The target is an ATP-binding cassette domain-containing protein from Bacillales, or possibly one domain of it. Its binding site spans helices and loops where aromatic side chains lie among charged ones.

Target sequence: MKQKIHIIGSVGSGKSTLARQLASQYEIDCIELDNIVWERHPTGDIRQFDEAIWQKIQQLTQQNKWITEGAHYQHWVTPLFEQADYIVHLQPSYFTRLWRIHKRFFKQVLKLEKSNYNPTIQMLRSMYKWNKSYEKTGQWKIKEKLQPFHNKVVIVKSEKEIRKLLQ

Starting minibinder, 71 residues: PKEIGYKDFSKEERRALYDYLKRLKDSGNLYNIELFKKALNDPELRELIYKARIKGRSNEDMLELAEKDFE

All structures and outcomes described here came from computation, and none was measured experimentally. Each design was compared with its parent, the best design up to that point.

The first design carried R53->N in helix 4 and R57->I in the following loop. R53 had formed a salt bridge with target E39, packed against I46, R47 and F49, and hydrogen-bonded to the R47 backbone; R57 only grazed target R47. The pair ranked better and was kept. N53 hydrogen-bonded to both backbone and side chain of target R47 and still met F49, while I57 made no lasting contact. Removing positive charge near R47 may have helped.

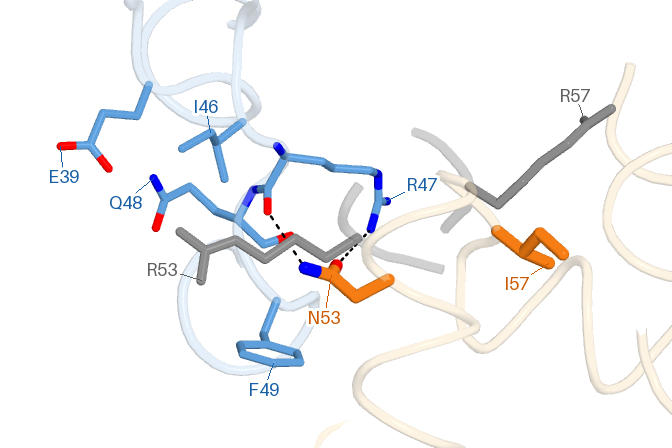
R53->N and R57->I near target E39, R47 and F49, with old side chains gray, new ones orange and target residues blue. In every panel, a dashed line is a polar contact in that particular model; the discussion ignores those that don't recur across predictions.

Next, N53->V removed that hydrogen-bonding amide, and I33->G removed a helix 3 side chain that brushed target E51 and Q55. This design ranked far worse and could not be placed reliably on the target. Valine's side chain cannot hydrogen-bond and glycine tends to loosen helices, so either could have been responsible.

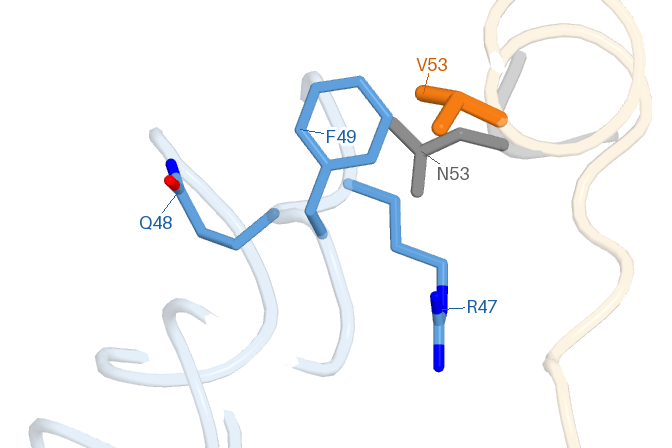
N53->V overlaid on the parent's pose, beside target R47 and F49.

N53->R then restored the arginine beside target R47, accompanied by I33->M near target E51 and I49->L, where isoleucine had rested on target F49. The combination was computed to be favorable and became the parent. R53 regained target E39 and I46 and added a backbone-to-backbone hydrogen bond with R47. M33 packed against target E51 and Q55, although L49 hardly reached F49. The gains at 33 and 53 plausibly outweighed that loss.

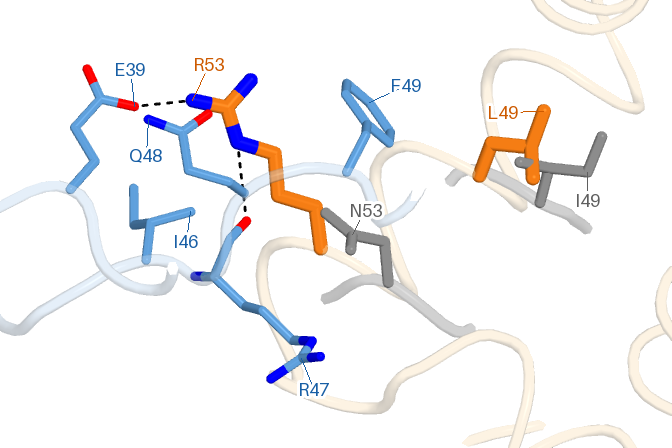
N53->R and I49->L with target E39, I46, R47 and F49.

Binder F36 and Y50 both lay against target F49, with F36 also touching E51. Mutating them together, F36->Y and Y50->D, left the ranking about the same, and the parent stayed. Y36 preserved its contacts whereas D50 made no steady ones, suggesting that the ring at binder position 50 was dispensable.

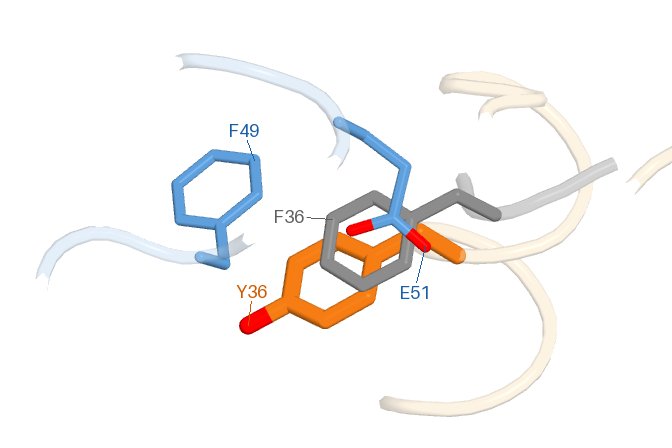
F36->Y with target F49 and E51.

R53->W replaced the arginine bridging to target E39, while E60->L replaced a helix 5 glutamate that touched target Q74 and H75 and hydrogen-bonded to the H75 backbone. The result was computed to be strongly unfavorable, with no dependable binding geometry. Hydrophobic side chains probably could not substitute for these polar links.

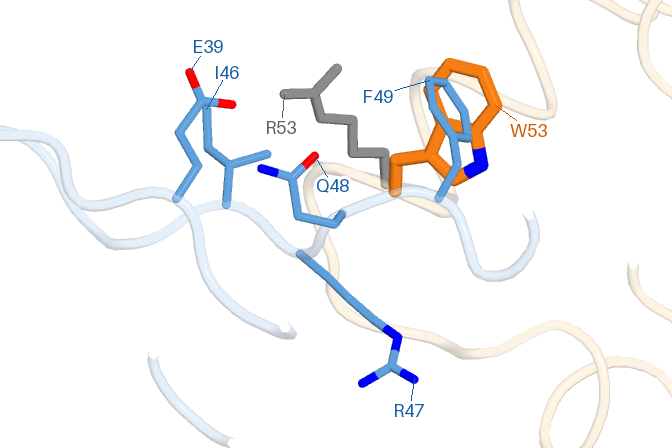
R53->W overlaid on the parent's pose, near target E39, R47 and F49.

F36->Y, at the contact with target F49 and E51, was next paired with S58->D. This loop serine lay at the fringe of target R47, D50 and Q74. The design ranked far worse, and its placement was uncertain. Since Y36 had been tolerated earlier, suspicion fell on the new carboxylate near target D50.

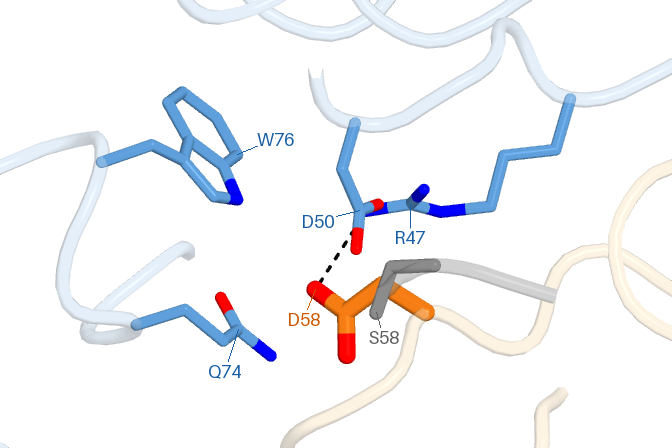
S58->D among target R47, D50 and Q74.

The same serine became a longer acid in S58->E, alongside I54->R, where isoleucine had skimmed target I46. These mutations were computed to be unfavorable. E58 gained a salt bridge with target R47 and a hydrogen bond to Q74, but sat close to the like charge of D50. Binder R54 found no steady partner, and R53 lost its backbone-to-backbone bond. These costs apparently exceeded the value of the new salt bridge.

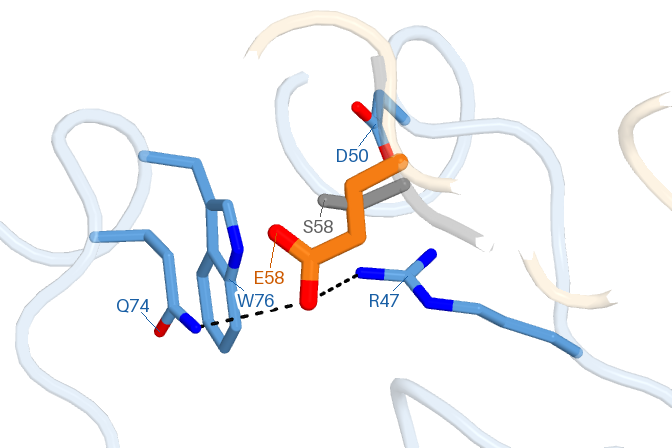
S58->E among target R47, D50 and Q74.

S58->W put a large ring in place of the lightly contacting serine, and Y50->I took a ring away from target F49. The design ranked far below the parent and yielded no trustworthy complex. Because Y50 had been replaced before at little apparent cost, crowding at 58 was the likelier cause.

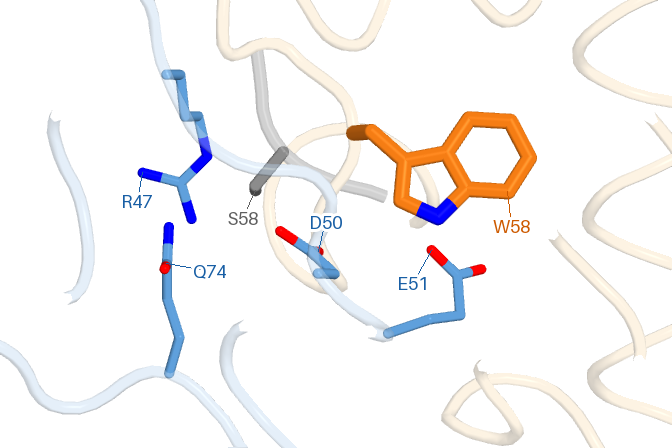
S58->W overlaid on the parent's pose, near target R47, D50 and Q74.

In helix 1, K2->P removed a lysine lying near target K141, and I4->E replaced a residue with no steady contact. This design ranked better and was carried forward. E4 formed a salt bridge with target K129, binder P1 packed against that lysine, and P2 grazed target Y73. Binder E60 regained a salt bridge with target K145 but stopped packing against H75. Better charge matching with the target's lysines probably contributed.

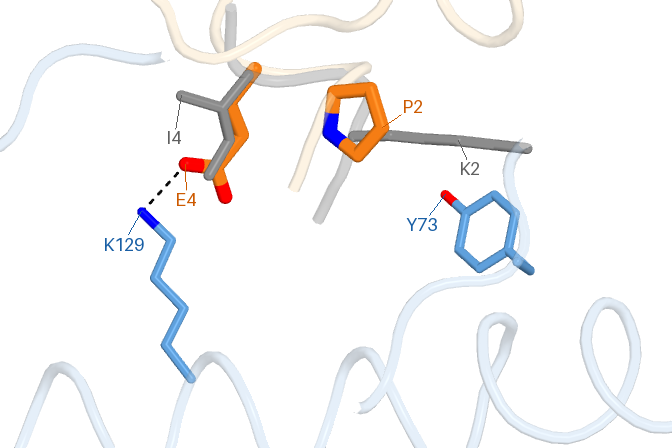
K2->P and I4->E near target Y73 and K129, with the old binder overlaid on the new pose.

R14->K, R46->K and M62->L altered residues in helices 2, 4 and 5 that had no steady hold on the target. They were computed to be roughly neutral and were not kept. The replacements were chemically similar and likewise made no lasting contacts.

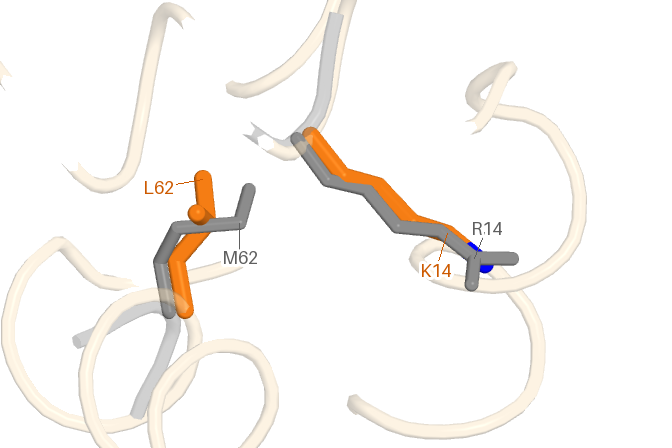
R14->K and M62->L, with no target residue close enough to draw.

F36->Y and S58->D were then repeated on the current parent, in which F36 touched target F49 and E51 and S58 rested on Q74. Again the pair ranked far worse. This time the model showed Y36 keeping its contacts, while D58 formed a salt bridge with target R47 but lay near D50, which supported charge repulsion as the explanation.

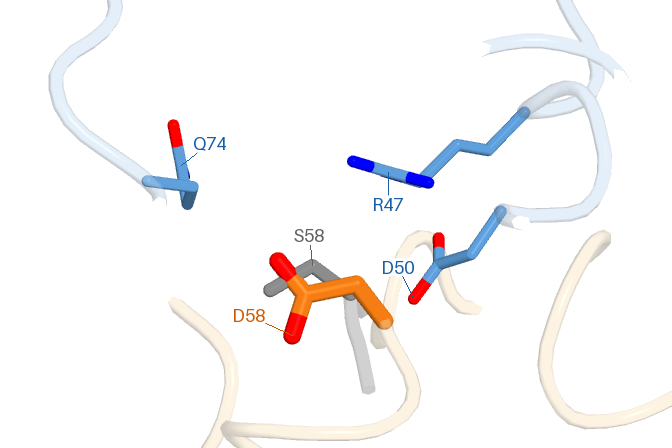
S58->D with target R47, D50 and Q74.

Binder Y31, in a loop, packed against target D50, E51, W54, H75 and W76 and hydrogen-bonded to the W76 backbone. Y31->K was combined with F36->R, at the contact with target F49. The change was computed to be highly unfavorable, leaving the binder's position unresolved. Exchanging both rings for flexible cations may have removed too much packing.

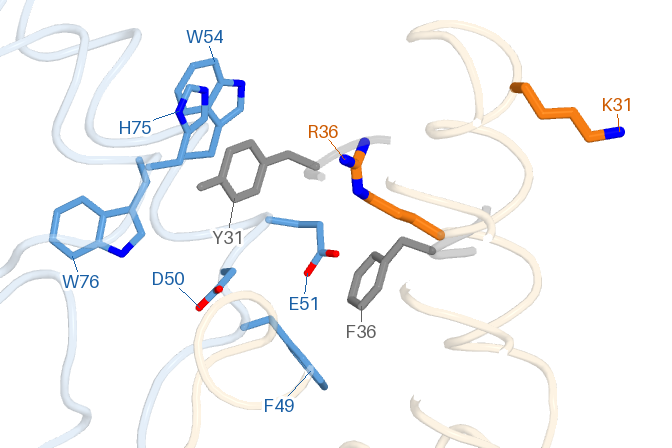
Y31->K and F36->R overlaid on the parent's pose, near target F49, W54 and H75.

Y31->Q replaced the same broadly contacting tyrosine, while I54->Y enlarged the residue skimming target I46. The design ranked worse. Y54 packed against I46, but Q31 held only target D50, E51 and W54, and binder R53 lost its backbone-to-backbone bond. That loss, or the retreat from target H75 and W76, could explain the decline.

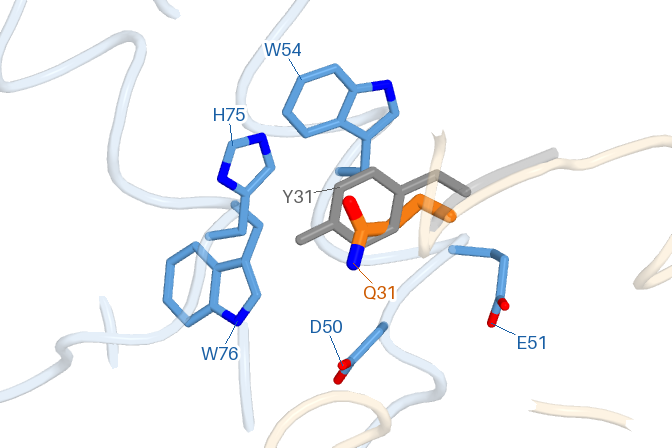
Y31->Q with target D50, E51, W54, H75 and W76.

Y31->K was also paired with L30->F, where the neighboring leucine had only brushed target E51. Computed to be favorable, this design became the parent. K31 lay against target W54 and H75, and F30 also met H75. Binder S58 and E60 gained hydrogen bonds to target Q74 and H75, respectively, although binder D61 lost one to Q74. The new ring may have assumed part of the tyrosine's role. Lysine's earlier poor showing thus probably reflected F36->R or the absence of F30.

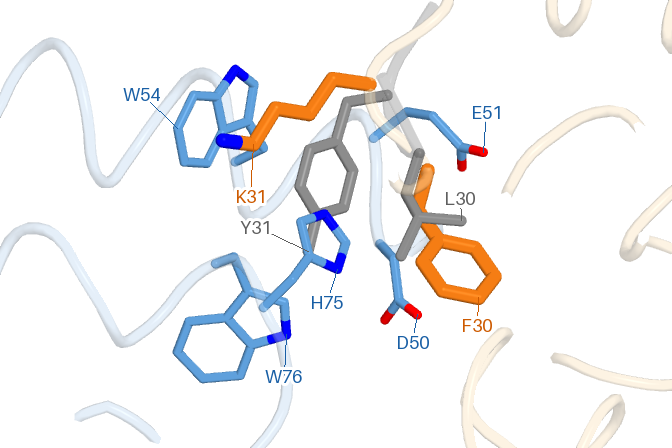
L30->F and Y31->K with target W54, H75 and W76.

Another design combined F36->V, E60->D and D61->E. F36 had covered target F49 and E51, E60 had hydrogen-bonded to target H75, and D61 had linked to target Y73 by a hydrogen bond and K141 by a salt bridge. It ranked far worse, with no reliable docking arrangement. The acids kept their charge but changed their reach, and valine offered less packing surface; any of these could have mattered.

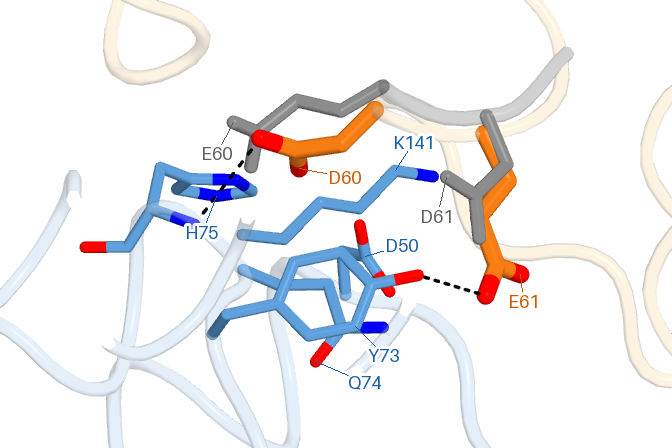
E60->D and D61->E near target Y73, H75 and K141.

F36->Y, against target F49 and E51, was then joined by N59->F in helix 5. N59 had packed against target D50, bonded to it through the backbone, and hydrogen-bonded to E51. The pair was computed to be strongly unfavorable, and no convincing complex emerged. Given the earlier tolerance of Y36, a bulky nonpolar ring beside these acids was the more probable cause.

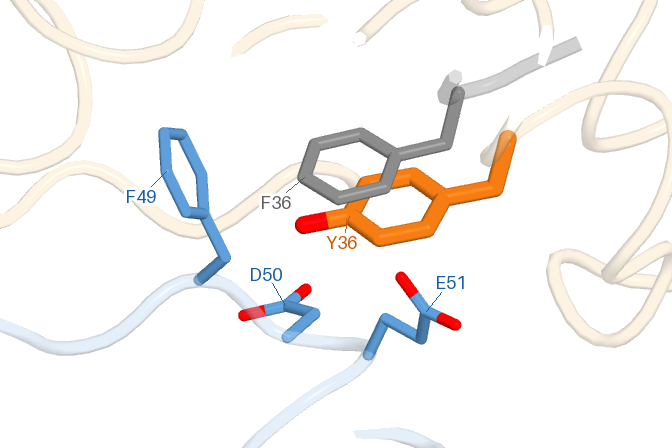
F36->Y beside target F49, D50 and E51.

The best design overall was the one that introduced F30 with K31. It ranked far better than the start and carried K2->P, I4->E, L30->F, Y31->K, I33->M, I49->L and R57->I.

Final sequence: PPEEGYKDFSKEERRALYDYLKRLKDSGNFKNMELFKKALNDPELRELLYKARIKGISNEDMLELAEKDFE

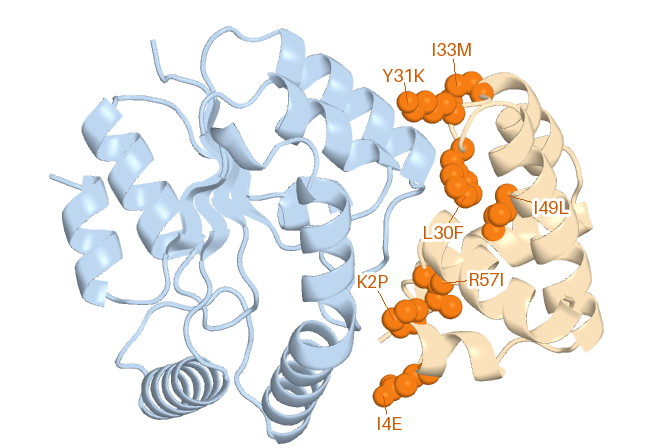
The final complex, with the target pale blue, the binder pale orange and side chains that differ from the start as orange spheres.

Against this target, the predictions favor nonpolar packing combined with well-placed polar groups, although mutations were always made together and individual roles remain inferred. Packing comes from an aromatic ring at binder position 36 against target F49, methionine at 33 against target E51, and a ring at 30 with lysine at 31 around target H75 and W54. Position 53 suits a hydrogen-bonding partner for target R47, with arginine also reaching E39. Binder N59, E60 and D61 supply the polar links to target D50, E51, H75 and Y73, and acids at 4, 61 and 64 complement target K129 and K141.

The predictions disfavor acidic or bulky replacements for the small serine at 58, hydrophobic residues at 53, 59 or 60, and loss of the ring at 36. They also suggest caution in changing the length of the acids at 60 and 61.